Engineer: The target is a thioesterase family protein from Micrococcales.

Target sequence: MNASVPTAAEVGQLVCVGEGEVQSGQIDENGHLNVIRYLDIQARATTVACGEYGLDLSYPAECGMGLFSVDHHARYLRELRLGDAYRVHVRLLGASVTGLHTMAYMVGIAGGEVVSTLESLLLNVDLETRRVTRLRSDRAERVAAGLRRDSALPWTSATCSSIRLRGRPLIDLPH

Starting binder, a 71-residue minibinder: MKEVEVEIKHNGKDYRLRIIHNGNRFRLILEDEEGKLRLTFWFELFFPIDPEEMEAIIKEYVEFMLDFFSQ

Here is the predicted structure of the unmutated complex.
């Protein structure tokens, strides 16, 4: 079974950044939420969460930069069925001058447990040069504040060892 | 462990997809023809999915990665 999956109560300490109910257009032949929809839901929630830092969909227009998701690790832990309600919470796991490491947790409301996770590496890219570049300083300050908040939570969950943030960390985190 | 390599054409450009399967773990590695870009996705399945549904999921995920990459 999956060690280090946090409880719904633990992830509930994070701000909810997505919610919904499984719709008929999202189910497979067996009446269960299609696996690609778990990804879509959590990826959208990750974008919403980045809005706190000024790194949402307005970022390209304001700064000529964008976050590109380049590595993903998904876990599909429990099935959801038509009409099942869910919510999504996102934890900032780490941040560097060029990127963010995030974990999305999708929680089934009726079952009261995490049904899926999406771990992501997001890189900051200058849209004209198409090269990885440093976060704008005002955005980096917001990211650092978010990381301090999320890192203060007392629980952890297992991460994929193959997803690693590169570049100088935005803050030093205590052990 | 099983590994399959497939060539994919998207918007006139060629890509190589490696699919690595080990138990309930899948790794997709997508590279452009020149080897200048590499995108990866791992997933772990903890409930059964039939082979036809699995093939569709992999296809949709590859299209997602390619669309995101191409902007």
């Amino acid at each position: 079974m999956n060690a280090s999956v946090p409880t719904a109560a633990e992830v509930g300490q994070l701000v909810c950044v997505g919610e919904g109910e499984v719709q008929s257009g999202q189910i497979d032949e067996n009446g269960h939420l299609n696996v690609i929809r778990y990804l879509d839901i959590q990826a959208r929630a990750t974008t919403v969460a980045c809005g706190e830092y000024g790194l949402d969909l307005s970022y390209p227009a304001e700064c000529g930069m964008g976050l590109f998701s380049v590595d993903h690790h998904a876990r599909y832990l429990r099935e959801l069925r038509l009409g099942d309600a869910y919510r999504v919470h996102v934890r900032l796991l780490g941040a560097s001058v060029t990127g963010l490491h995030t974990m999305a947790y999708m929680v089934g409301i009726a079952g009261g447990e995490v049904v899926s996770t999406l771990e992501s590496l997001l890189l900051n890219v200058d849209l004209e040069t198409r090269r990885v570049t440093r976060l704008r300083s005002d955005r980096a300050e917001r990211v650092a504040a978010g990381l301090r908040r999320d890192s203060a939570l007392p629980w952890t969950s297992a991460t994929c060892s193959s997803i690693r943030l590169r570049g100088r960390p935005l803050i030093d985190l205590p052990h | 462990m099983k590994e399959v390599e497939v060539e994919i054409k998207h918007n006139g450009k060629d890509y190589r997809l490696r699919i690595i399967h080990n138990g309930n773990r899948f790794r997709l590695i997508l590279e452009d023809e020149e080897g200048k870009l590499r995108l990866t996705f791992w997933f772990e399945l903890f409930f059964p999915i039939d082979p036809e549904e699995m093939e569709a999921i992999i296809k949709e995920y590859v299209e997602f990665m390619l669309d995101f990459f191409s902007q």

Where is the site?

Analyst: It spans the target's strand from Leu67 to Tyr76, the following loop, and a helical face carrying Val35, Ile36, Leu39 and Asp40. The binder's fourth strand pairs with that strand, and its helix lies alongside. All structures and binding effects here are model predictions, not experimental findings.

Engineer: Binder Tyr61 packs against target Ile36 and Leu39, while Phe64 has no steady contact. What happens to binding with Y61F+F64R?

Analyst: It is predicted to improve, making this the running best. Phe61 has no stable contact here, but Arg64 forms a salt bridge with target Asp40. That pairing plausibly helps, though the substitutions aren't separated.

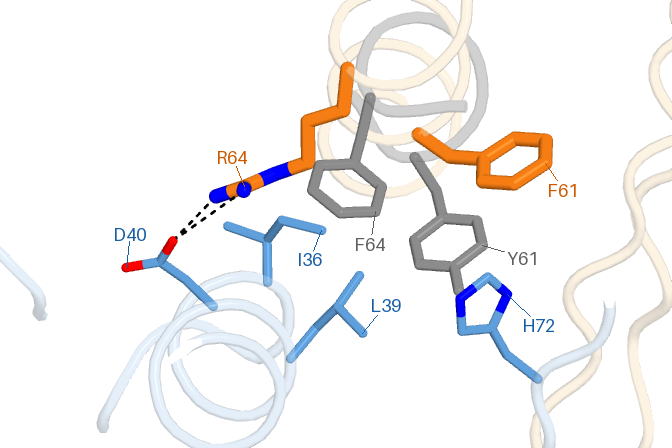
Y61F+F64R near target Ile36, Leu39 and Asp40, with old side chains gray, new ones orange and target residues blue. The close-ups each come from a single predicted structure, whose polar contacts are dashed; the description keeps to bonds found in a majority of the models.

Engineer: Binder Arg38 grazes target Val70, binder Leu39 contacts target Phe68 and Val70, and binder Phe69 meets that same Phe68. Should I expect R38F+L39I+F69Q to boost binding?

Analyst: No, expect a steep decline, with no reliable placement of the binder. Lost hydrophobic packing may contribute, but no single substitution can be blamed.

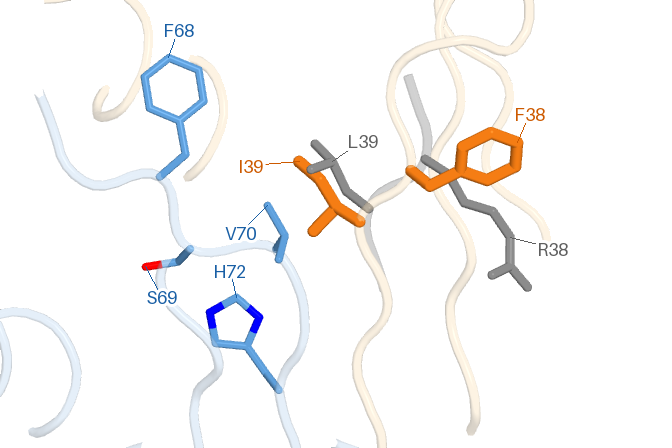
L39I and R38F near target Phe68, Ser69 and Val70.

Engineer: Binder Phe41 touches target Leu39, His72 and Ala74, and Ile57 touches target Val35 and Ile36. If we changed both and binder Leu39, with L39M+F41M+I57K, would you call the result stronger or weaker?

Analyst: Neither; predicted binding is comparable, so the running best stays. Lys57 gains a salt bridge to target Asp28, but Met39 loses steady contact and the strand pairing loosens. These may cancel out.

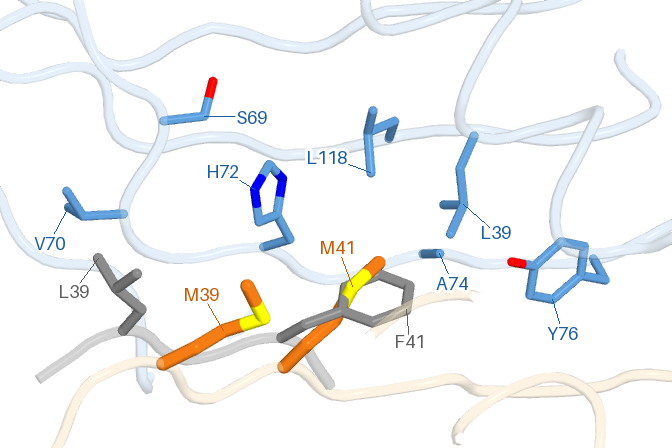
F41M and L39M near target Leu39, Val70, His72 and Ala74.

Engineer: Binder Leu37 makes no lasting target contact. What happens with L37R?

Analyst: Nothing really; modelled binding is roughly unchanged, and it isn't kept. Arg37 finds no steady partner either.

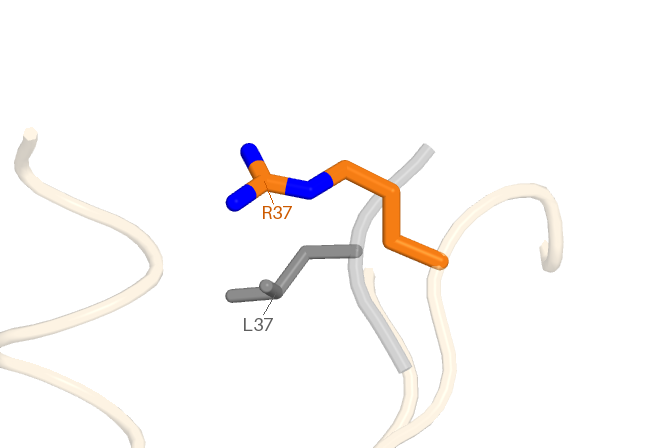
L37R, with no target residue close enough to draw.

Engineer: Besides Phe41, the binder has Phe43 against target Ala74 and Tyr76, and Phe46 against target Arg75, Tyr76 and Leu77. Should I expect a boost from F41I+F43K+F46L?

Analyst: No, expect much weaker binding, with no dependable bound arrangement. Removing these rings together probably strips away too much nonpolar packing.

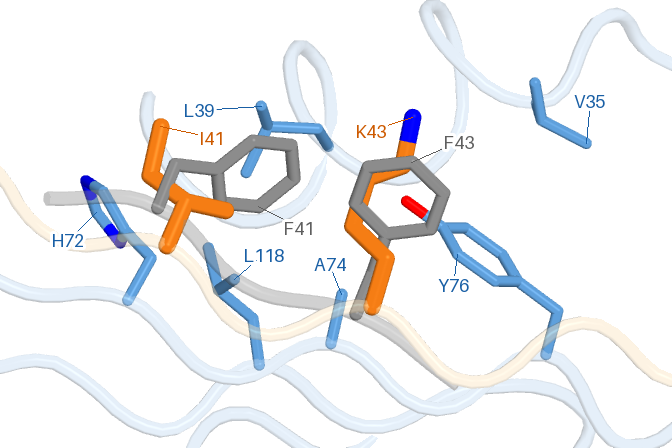
F41I and F43K near target Leu39, His72, Ala74 and Tyr76.

Engineer: Binder Trp42 rests on target His73 and makes backbone hydrogen bonds with His72 and Ala74. Would W42R give a stronger or weaker binder?

Analyst: Stronger, by prediction, and it becomes the running best. Arg42 keeps those contacts, adding a salt bridge to target Asp71 and a hydrogen bond to Ser162. This polar patch may suit a less bulky, more polar residue than tryptophan.

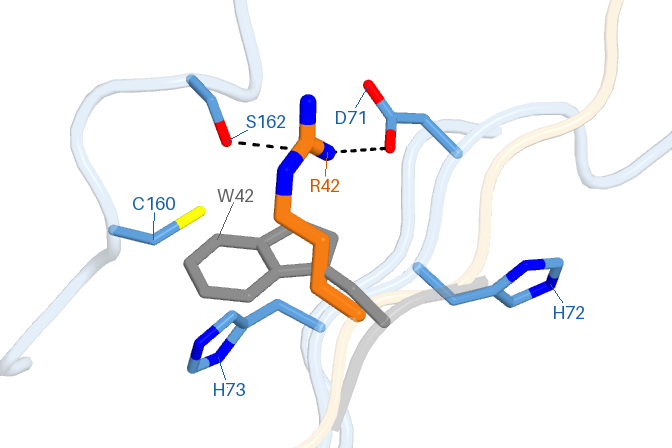
W42R near target Asp71, His73 and Ser162.

Engineer: Binder Phe46 lies against target Tyr76 and Leu77, with backbone bonding to Tyr76. What happens with F46R alone?

Analyst: Predicted binding gets much weaker, and no convincing complex emerges. The ring probably anchors this end of the paired strand in a way a flexible, charged chain cannot.

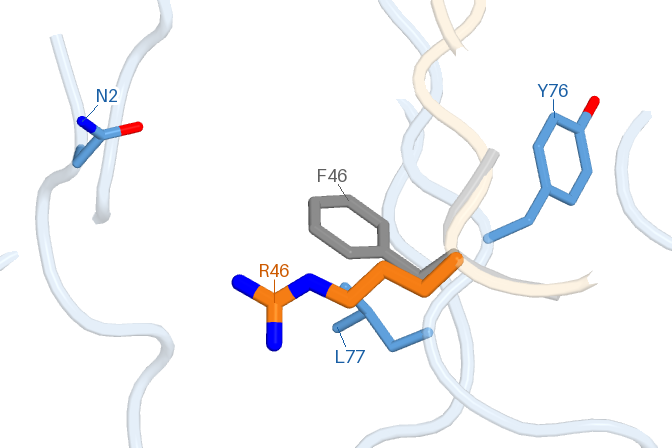
F46R near target Asn2, Tyr76 and Leu77.

Engineer: Binder Leu39 still sits against target Phe68 and Val70. Should I expect L39V to boost binding?

Analyst: Yes, a boost is predicted, and we carry it forward. Val39 keeps the same partners, while binder Met65 now reaches target Phe68 and binder Ile49 reaches Val35. Valine favors strands, and its smaller size may let the binder settle closer.

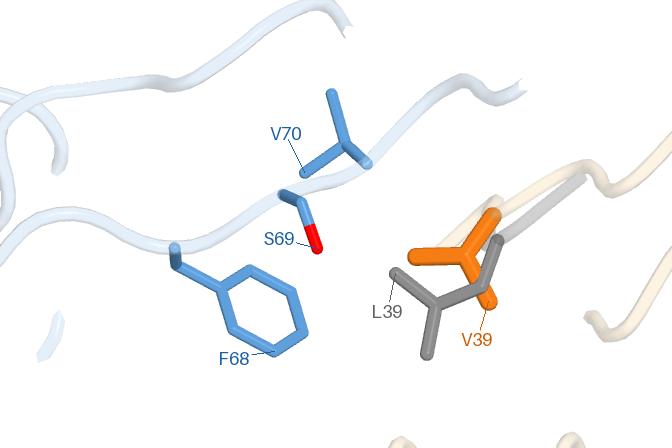
L39V near target Phe68, Ser69 and Val70.

Engineer: Binder Arg42 engages target Asp71, His73 and Ser162. With R42H, is the candidate stronger or weaker?

Analyst: Neither; it is computed to be comparable, so Arg42 stays. His42 keeps the backbone bonds and His73 packing but loses the Asp71 and Ser162 links. That suggests the salt bridge is dispensable, and shedding tryptophan may have mattered more.

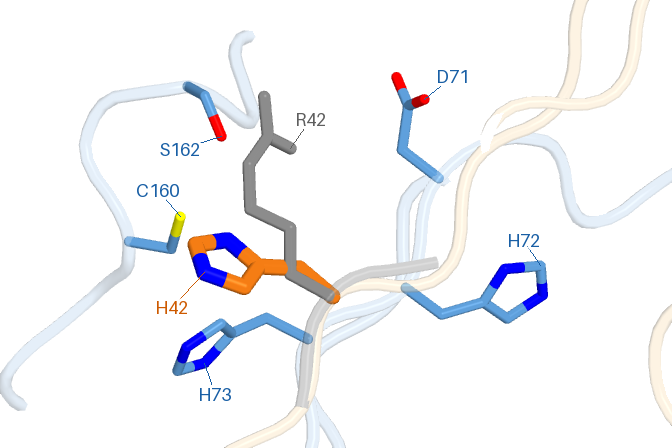
R42H near target Asp71, His73 and Ser162.

Engineer: Binder Leu37 has no steady partner, Arg38 skims target Val70, and Glu60 leans on target Ile36. What happens with L37R+R38Q+E60Q?

Analyst: Predicted binding improves, giving a new running best. The replaced positions touch much the same things, but binder Phe61 now packs against target Val35, Ile36 and Tyr76, while Val39 loses its packing. The helix may sit better, though which substitution is responsible is unclear; L37R alone was neutral earlier.

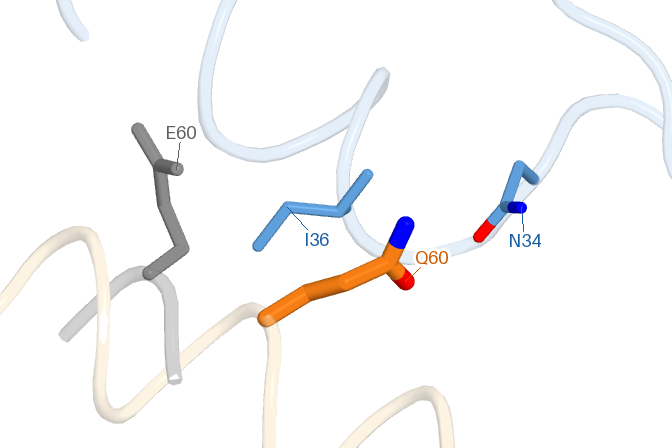
E60Q near target Asn34 and Ile36.

Engineer: Binder Ile49 brushes target Val35, while Arg64 lies on target Ile36 and Leu39 and pairs with Asp40. Should I expect I49W+R64F to boost binding?

Analyst: No, expect a large decline. Trp49 finds no steady contact, and Phe64 touches target Leu39 and Ala43 but cannot form the salt bridge. That loss is a plausible cause, although the bulky tryptophan could also hurt.

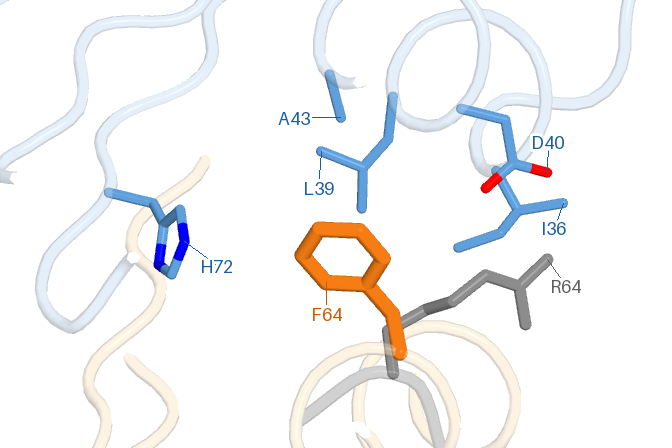
R64F near target Ile36, Leu39, Asp40 and Ala43.

Engineer: The binder's own Phe68 packs against target Ser69 and His72. Would F68L make it stronger or weaker?

Analyst: Stronger in the predictions, so it joins the running best. Leu68 only grazes target Phe68, Ser69 and His72. The contacts don't explain the gain; perhaps the ring was crowded.

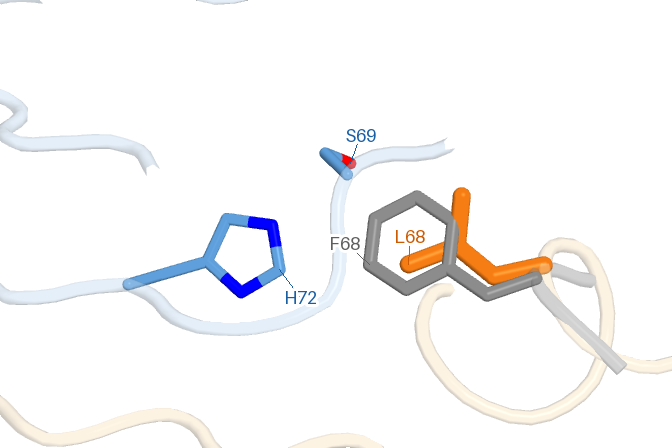
F68L near target Ser69 and His72.

Engineer: Binder Phe43 contacts target Ala74 and Tyr76, and Leu45 also meets Tyr76. What happens with F43L+L45F?

Analyst: Modelled binding improves, and both are kept. Leu43 touches its partners only lightly, while Phe45 spans target Val35 and Tyr76. Moving the ring along the strand may fit this hydrophobic patch better, though neither substitution is tested alone.

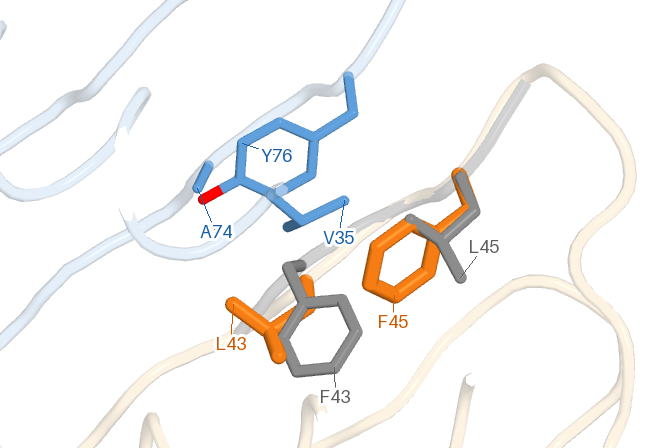
F43L+L45F near target Val35, Ala74 and Tyr76.

Engineer: Binder Phe61 now nestles among target Val35, Ile36, Leu39 and Tyr76. Should I expect a boost from F61M?

Analyst: No, expect a sharp decline. Met61 keeps target Ile36 and Leu39 but loses Val35 and Tyr76. A flexible chain apparently fills this space less well than the flat ring.

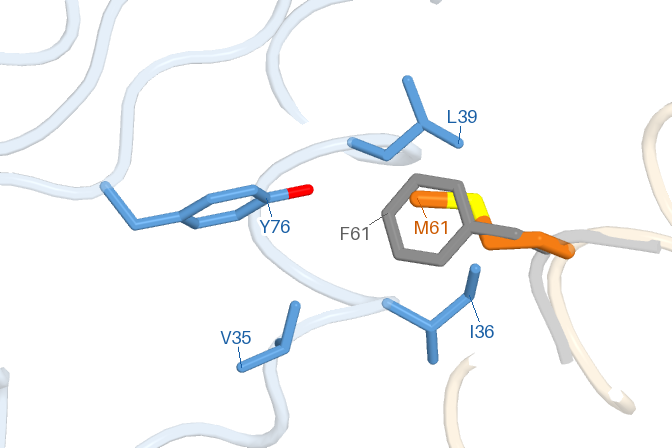
F61M near target Val35, Ile36, Leu39 and Tyr76.

Engineer: And if that same Phe61 became tyrosine, with F61Y, would the candidate be stronger or weaker?

Analyst: Much weaker, as predicted, so Phe61 stays. Tyr61 also loses target Val35 and Tyr76. Being aromatic seems insufficient: the hydroxyl may be hard to accommodate in this snug, nonpolar space.

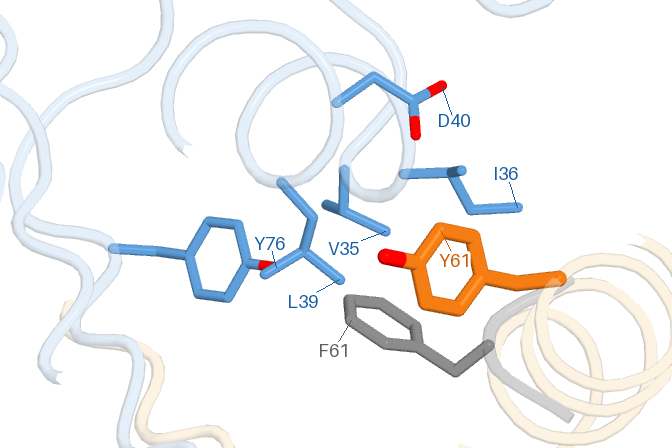
F61Y near target Val35, Ile36, Leu39 and Tyr76.

Engineer: Binder Gln38 has only glancing contact with target Val70. What happens with Q38E?

Analyst: Nothing really; expected binding is roughly unchanged, and Gln38 remains. Glu38 makes the same slight contact, so its charge probably matters little.

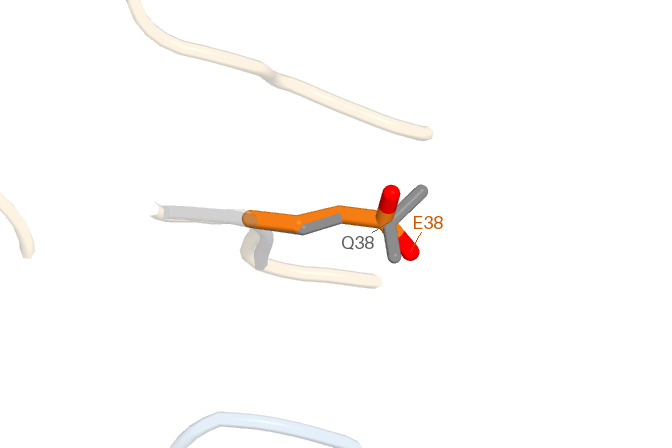
Q38E, with no target residue close enough to draw.

Engineer: Which design is best overall?

Analyst: The one carrying L37R+R38Q+L39V+W42R+F43L+L45F+E60Q+Y61F+F64R+F68L. It is predicted to bind far better than the starting design, with a confidently modelled interface.

Final sequence: MKEVEVEIKHNGKDYRLRIIHNGNRFRLILEDEEGKRQVTFRLEFFFPIDPEEMEAIIKQFVERMLDLFSQ

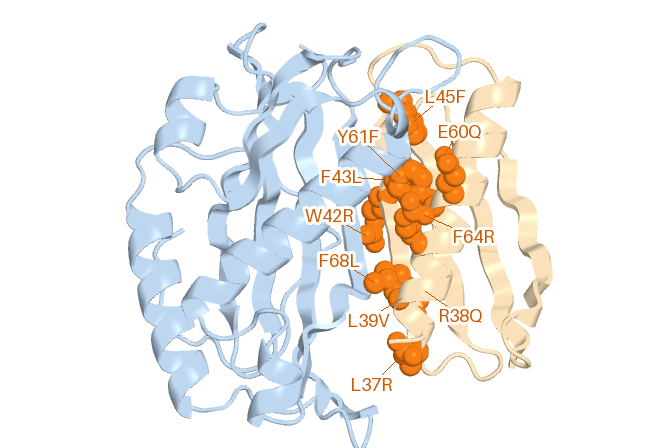
The final complex, with the target pale blue, the binder pale orange and side chains that differ from the start as orange spheres.

Engineer: So what does this target want from a binder?

Analyst: The predictions favor a strand whose backbone, at binder positions 40, 42, 44 and 46, pairs with the target from Val70 to Tyr76. Around it they favor phenylalanines: binder Phe61 among target Val35, Ile36, Leu39 and Tyr76, and binder Phe46 by target Tyr76 and Leu77. Binder Phe41, Phe45 and Phe47 add packing, though their individual worth is less certain.

On the polar side, they favor arginine or histidine over tryptophan at binder position 42, and probably Arg64 opposite target Asp40. Smaller hydrophobic residues do well at binder positions 39 and 68, namely valine and leucine. They argue against arginine at 46, methionine or tyrosine at 61 in the final setting, and replacing the rings at 41, 43 and 46 together.